The target is a bacterial cold shock domain-containing protein.

Target sequence: MRLKGKVKWFDSKKGYGFITREDGQGDVFVHWSEVKSEGFKTLVQGEEVEFSLKEDPKGVKAVEVERLAPPASPRPRQQQRPQARSGRGAPRGRR

Starting minibinder sequence: QPRLTITLRSRDKEDIMTAGASFINLIRGLLSEAEADKAARALMDFADDDDPNARYVVNLKNVSVDMRKPPGPPPTVTFTARGKGLSLTIRLAQ

All structures and effects on binding described here are computed estimates, and none has been tested experimentally.

## Trial 1: positions 8 and 36

The binder receives p.Leu8Phe and p.Ala36Arg. Leu8 rests against target Lys58, while Ala36 has no steady contact. Applied to the starting design, the pair is predicted to favor binding, and the variant becomes the parent sequence.

Phe8 stays on Lys58, and Arg36 grazes target Lys8 and Asp27. The ring may cover the lysine's hydrocarbon stem better, though either replacement could be responsible.

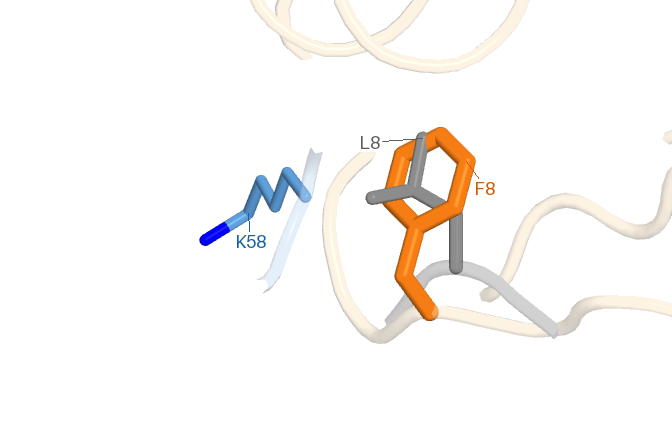
p.Leu8Phe beside target Lys58, with the old side chain gray, the new one orange and target residues blue. The close-ups each come from a single predicted structure, whose polar contacts are dashed; a bond that most other predictions lack is treated as absent in the text.

## Trial 2: positions 18, 25, 33 and 41

This trial combines p.Thr18Asn, p.Asn25Gln, p.Glu33Met and p.Arg41Tyr. On the target, Thr18 touches Gly59 and Val60, Asn25 hydrogen-bonds to the Gln25 and Asp27 backbone, Glu33 brushes Lys8, and Arg41 meets Trp9. The predicted call is much worse.

The model cannot place this variant reliably. Backbone hydrogen bonds demand precise reach, so the longer glutamine is one suspect.

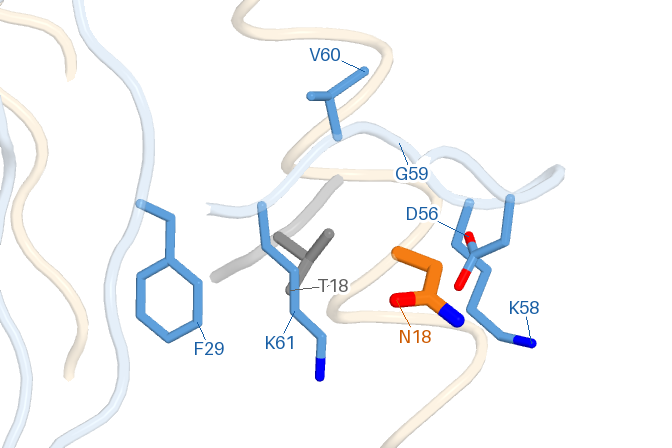
p.Thr18Asn overlaid on the parent's pose, near target Gly59 and Val60.

## Trial 3: positions 14, 15, 17 and 41

The replacements are p.Glu14Lys, p.Asp15Asn, p.Met17Leu and p.Arg41Lys. Glu14 touches target Phe29 and His31 and forms a salt bridge with Lys61. Asp15 meets target Lys58, Met17 covers Tyr16, Phe18 and Phe29, and Arg41 meets Trp9. From what the model says, the set likely diminishes binding greatly.

No dependable pose emerges. Removing both acids beside target lysines may contribute, but neither change is tested alone.

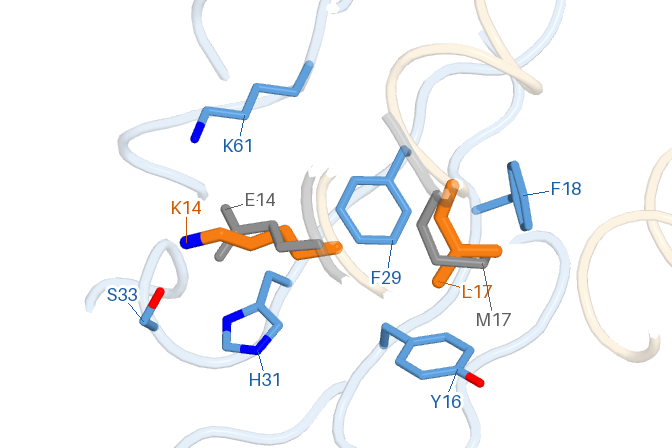
p.Glu14Lys and p.Met17Leu with target Tyr16, Phe18, Phe29, His31 and Lys61.

## Trial 4: positions 21 and 44

Next come p.Ala21Thr and p.Met44Asp. Ala21 sits on target Phe18, and Met44 lies against Trp9, Lys14 and Tyr16. Per the model, the pair probably lowers affinity sharply.

Thr21 adds contact with target Val28. Asp44 gains a salt bridge to Lys14 and a hydrogen bond to Tyr16, but approaches the target's like-charged Asp11. Repulsion and the cost of stripping water from a carboxylate plausibly outweigh the new bonds.

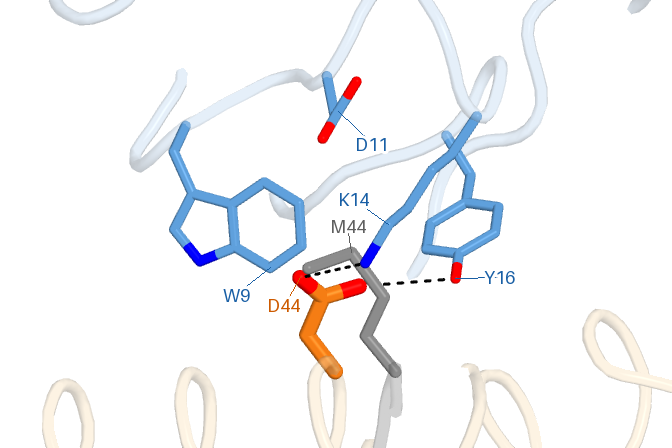
p.Met44Asp among target Trp9, Asp11, Lys14 and Tyr16.

## Trial 5: positions 8 and 28

Here p.Phe8Ile accompanies p.Arg28Leu. Phe8 contacts target Lys58, and Arg28 hydrogen-bonds to target Gln25. Applied to the parent sequence, they are predicted to disfavor binding.

Ile8 keeps its partner, and Leu28 touches Gln25 and Gly26, but its side chain cannot hydrogen-bond. Binder Asn25 also loses its bond to the Gln25 backbone, suggesting a looser hold on this target loop.

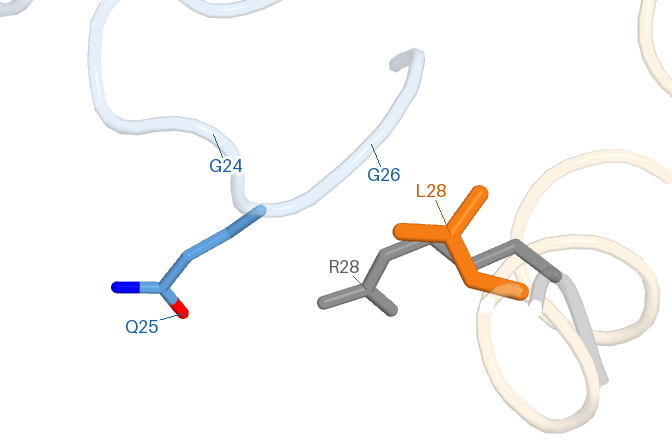
p.Arg28Leu beside target Gly24, Gln25 and Gly26.

## Trial 6: positions 17, 18, 28 and 33

This variant carries p.Met17Ile, p.Thr18Ile, p.Arg28Val and p.Glu33Met. On the target, Met17 covers Tyr16, Phe18 and Phe29, Thr18 meets Gly59 and Val60, Arg28 bonds to Gln25, and Glu33 grazes Lys8. The computed verdict is far worse.

The binder's placement becomes uncertain. Isoleucine and valine branch close to the backbone, which may suit this first helix poorly.

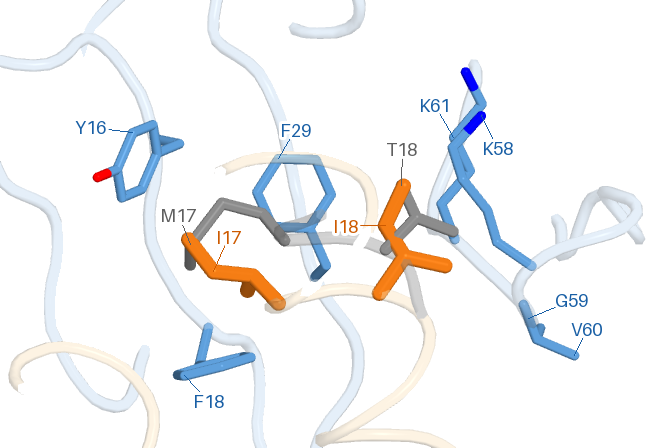
p.Thr18Ile and p.Met17Ile with target Tyr16, Phe18, Phe29, Gly59 and Val60.

## Trial 7: positions 21, 33, 40 and 41

The set is p.Ala21Asp, p.Glu33Arg, p.Ala40Ser and p.Arg41Gln. Both alanines contact target Phe18, Glu33 skims Lys8, and Arg41 touches Trp9. The model suggests that these replacements likely weaken binding severely.

There is no trustworthy pose to inspect. A reasonable inference is that charged and polar groups are unwelcome over the nonpolar ring of Phe18.

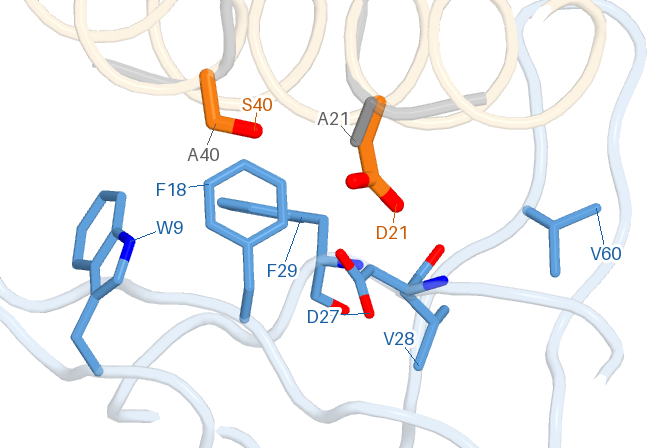
p.Ala21Asp and p.Ala40Ser overlaid on the parent's pose, near target Trp9 and Phe18.

## Trial 8: positions 22 and 40

Now p.Ser22Thr joins p.Ala40Leu. Ser22 hydrogen-bonds to the backbone of target Val60, and Ala40 touches Phe18. Per the model, the pair probably boosts affinity, and both enter the parent sequence.

Thr22 keeps the bond and adds contact with target Gly59. Leu40 reaches across target Lys8, Trp9, Phe18 and Asp27, apparently filling space that alanine leaves empty. Binder Arg36 also gains a salt bridge to Asp27, so the credit may be shared.

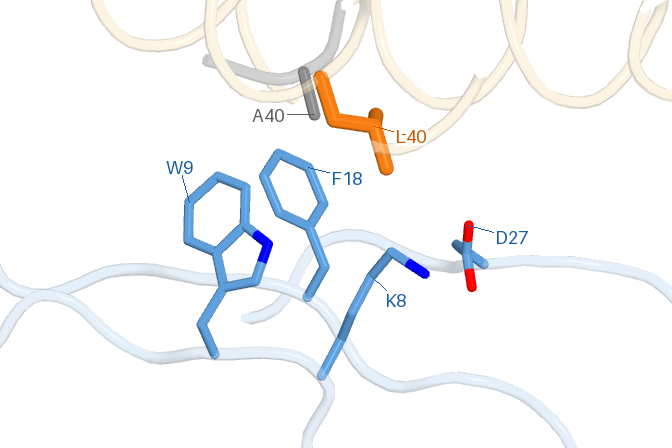
p.Ala40Leu among target Lys8, Trp9, Phe18 and Asp27.

## Trial 9: positions 17, 40, 43 and 44

This trial makes p.Met17Tyr, p.Leu40Trp, p.Leu43Ser and p.Met44Val. Met17, Leu40 and Met44 together cover the target's aromatic patch of Trp9, Tyr16, Phe18 and Phe29, while Leu43 brushes Phe18. Applied to the parent sequence, the set is expected to disfavor binding strongly.

The model settles on no convincing arrangement. Bulky rings may crowd the patch, while the shorter side chains may leave gaps.

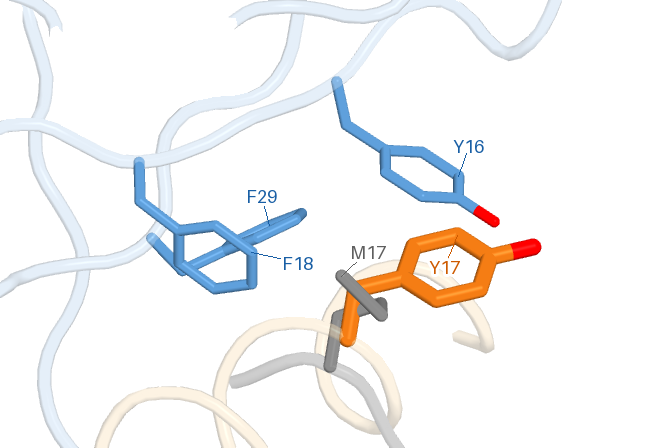
p.Met17Tyr overlaid on the parent's pose, near target Tyr16, Phe18 and Phe29.

## Trial 10: positions 11, 17, 34 and 93

The replacements are p.Arg11Asp, p.Met17Leu, p.Ala34Arg and p.Ala93Leu. Only Met17 has steady target contacts, with Tyr16, Phe18 and Phe29. The predicted call is better, and all four join the parent sequence.

Leu17 keeps Tyr16 and Phe29, while binder Met44 picks up Phe18. The other new residues make no steady contact. Tighter packing is possible, but the contacts do not establish the cause. Leu17 is evidently tolerable, despite its presence in trial 3.

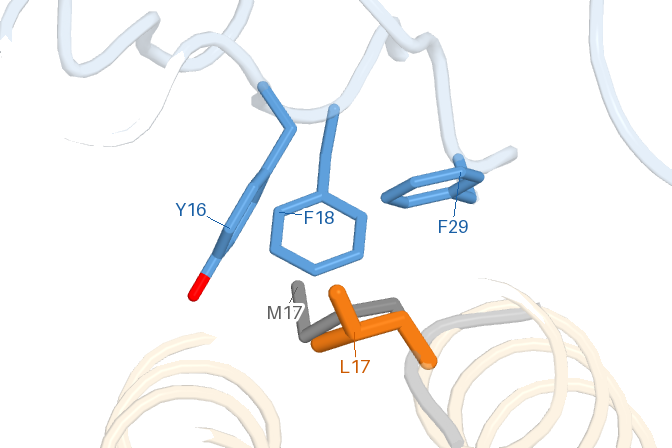
p.Met17Leu against target Tyr16, Phe18 and Phe29.

## Trial 11: positions 18, 19, 61 and 63

This variant has p.Thr18Ile, p.Ala19Arg, p.Lys61Arg and p.Val63Ile. Thr18 touches target Gly59 and Val60, and Ala19 touches Lys58; binder Lys61 and Val63 lack steady contacts. From what the model says, the set likely diminishes binding.

Ile18 leaves Val60 and meets target Phe29, Lys58, Gly59 and Lys61. Arg19 brings positive charge against Lys58, which binder Phe8 no longer touches. Larger side chains may disturb the fit around this lysine.

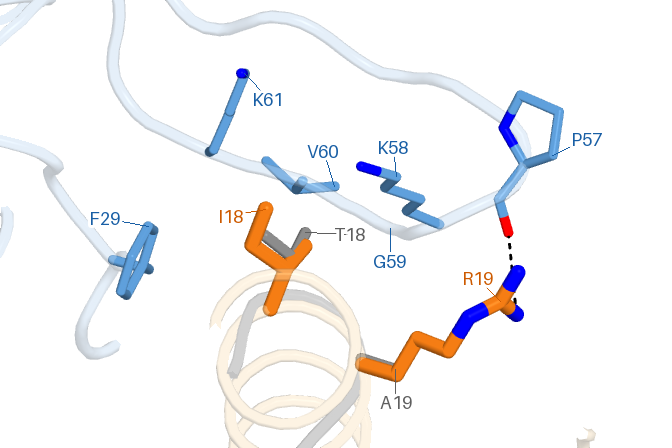
p.Thr18Ile and p.Ala19Arg near target Phe29, Lys58, Gly59, Val60 and Lys61.

## Trial 12: positions 14 and 36

Here p.Glu14Ala is paired with p.Arg36His. Glu14 contacts target Phe29, His31 and Lys61, while Arg36 pairs with Asp27, close to the like-charged Lys8. Per the model, they probably lower affinity substantially.

Ala14 only skims Phe29, and His36 holds Asp27 through a hydrogen bond. Both original salt bridges disappear. The loss may reflect reduced coverage at position 14, a weaker hold on Asp27, or both.

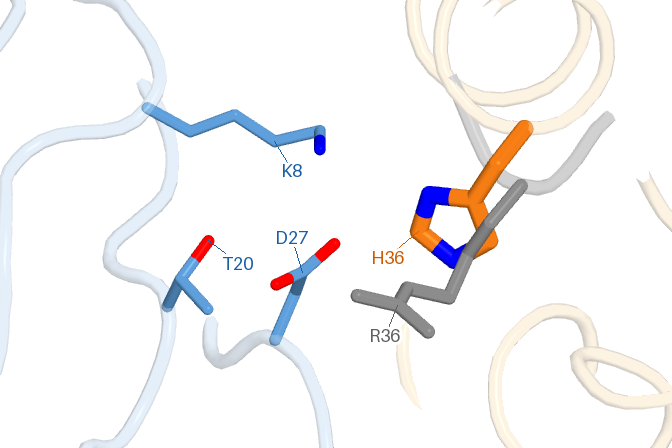
p.Arg36His near target Lys8, Thr20 and Asp27.

## Trial 13: positions 22 and 25

The pair is p.Thr22Val and p.Asn25Trp. Thr22 hydrogen-bonds to the target backbone at Val60, as Asn25 does at Gln25 and Asp27. Applied to the parent sequence, the pair is predicted to disfavor binding heavily.

No reliable complex results. Valine resembles threonine in shape but lacks the hydroxyl, and tryptophan cannot mimic asparagine's compact amide, so both backbone anchors are probably lost.

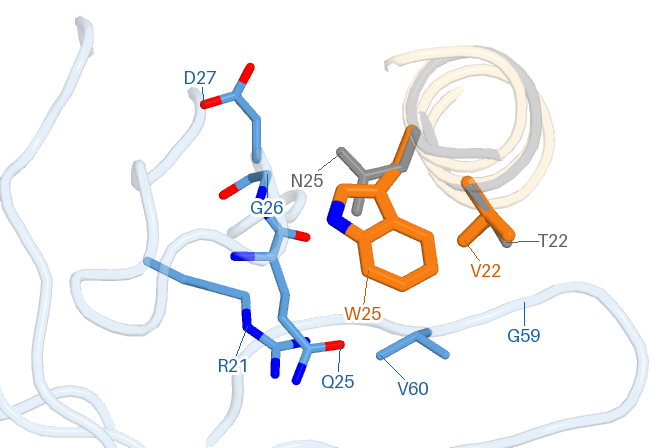
p.Asn25Trp and p.Thr22Val overlaid on the parent's pose, near target Gln25, Asp27 and Val60.

## Trial 14: positions 14 and 41

This trial applies p.Glu14Lys and p.Arg41Gln. Glu14 lies against target Phe29 and His31 and pairs with Lys61, while Arg41 touches Trp9. The computed call is no real difference, and the parent sequence stays.

The binder shifts, with Lys14 touching His31 and Gln41 still on Trp9. The salt bridge at position 14 therefore seems dispensable when the pose can adjust, which cautions against blaming its loss alone in trials 3 and 12.

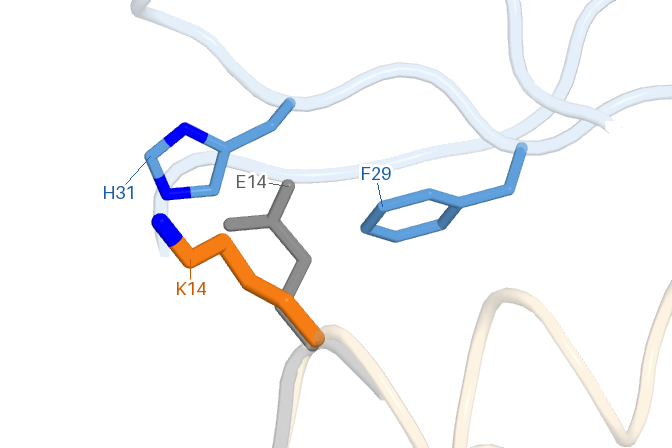
p.Glu14Lys near target Phe29 and His31, with the parent binder overlaid on the variant's pose.

## Trial 15: positions 17 and 25

Next are p.Leu17Tyr and p.Asn25Thr. Leu17 contacts target Tyr16 and Phe29, and Asn25 touches Gly26 while bonding to the backbone on either side. The model indicates that the pair likely weakens binding.

Tyr17 keeps the same partners, but Thr25 retains only the Asp27 bond. Binder Arg28 gains hydrogen bonds to the same target loop, apparently too little to offset the lost amide or the bulkier ring.

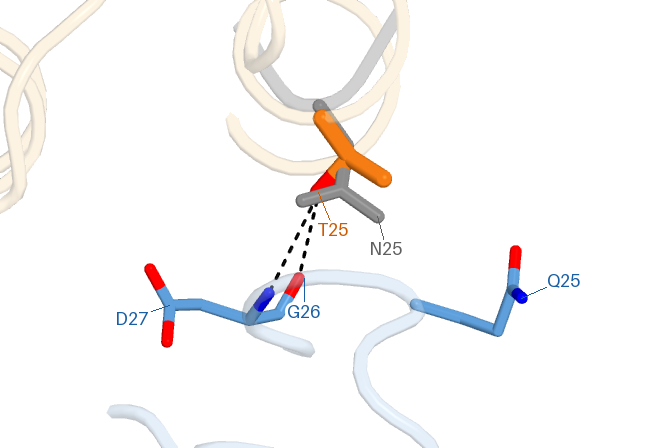
p.Asn25Thr beside target Gln25, Gly26 and Asp27.

## Trial 16: positions 17 and 18

The replacements are p.Leu17Val and p.Thr18Ser. Leu17 rests on target Tyr16 and Phe29, and Thr18 on Gly59 and Val60. Per the model, they probably reduce affinity.

Val17 adds target Phe18, while Ser18 trades its partners for Phe29 and Lys61. Binder Asp15 takes over the Lys61 salt bridge from Glu14. The smaller side chains may let the helix settle less favorably.

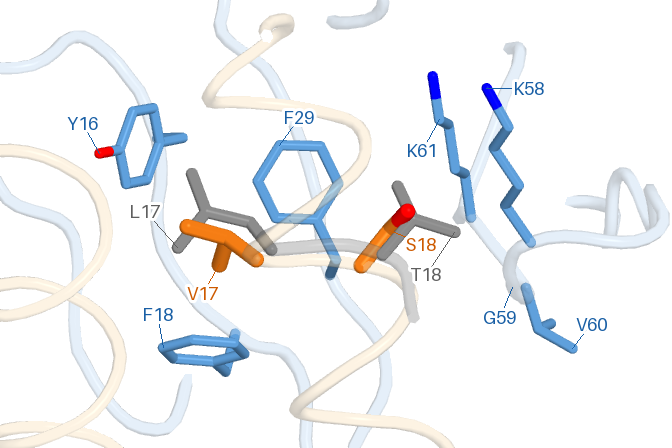
p.Thr18Ser and p.Leu17Val with target Tyr16, Phe18, Phe29, Gly59, Val60 and Lys61.

## What the target wants

The best design comes from trial 10 and is predicted to bind far better than the start. It carries p.Leu8Phe, p.Arg11Asp, p.Met17Leu, p.Ser22Thr, p.Ala34Arg, p.Ala36Arg, p.Ala40Leu and p.Ala93Leu.

Final sequence: QPRLTITFRSDDKEDILTAGATFINLIRGLLSERERDKALRALMDFADDDDPNARYVVNLKNVSVDMRKPPGPPPTVTFTARGKGLSLTIRLLQ

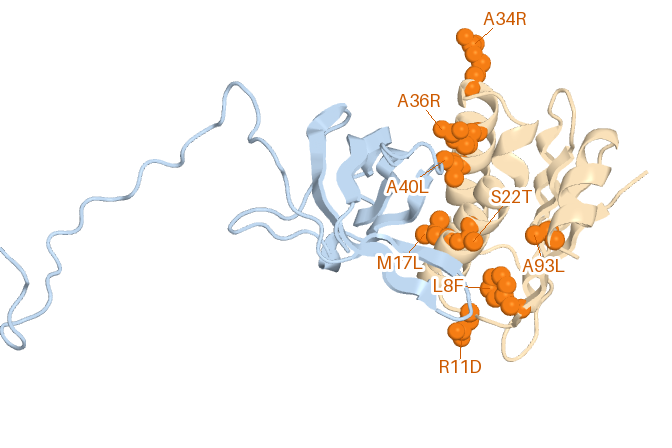
The final complex, with the target pale blue, the binder pale orange and side chains that differ from the start as orange spheres.

The predictions favor covering target Trp9, Tyr16, Phe18 and Phe29 with medium-sized nonpolar side chains, here binder Leu17, Leu40 and Met44, alongside a small Ala21. They also favor compact polar residues facing exposed backbone: binder Thr22 at target Val60, and binder Asn25 at target Gln25 and Asp27. Around the edges, the preferred binder residues are Phe8 against target Lys58, Thr18 against Gly59 and Val60, Arg28 beside Gln25, and Arg36 paired with Asp27. Binder positions 14 and 41 appear to accept other long polar side chains.

Because replacements always come in groups, each individual preference remains an inference. On that footing, the predictions argue against acids or bulky rings over the aromatic patch, against resizing Thr18, and against giving up the hydrogen bonds to the target's backbone.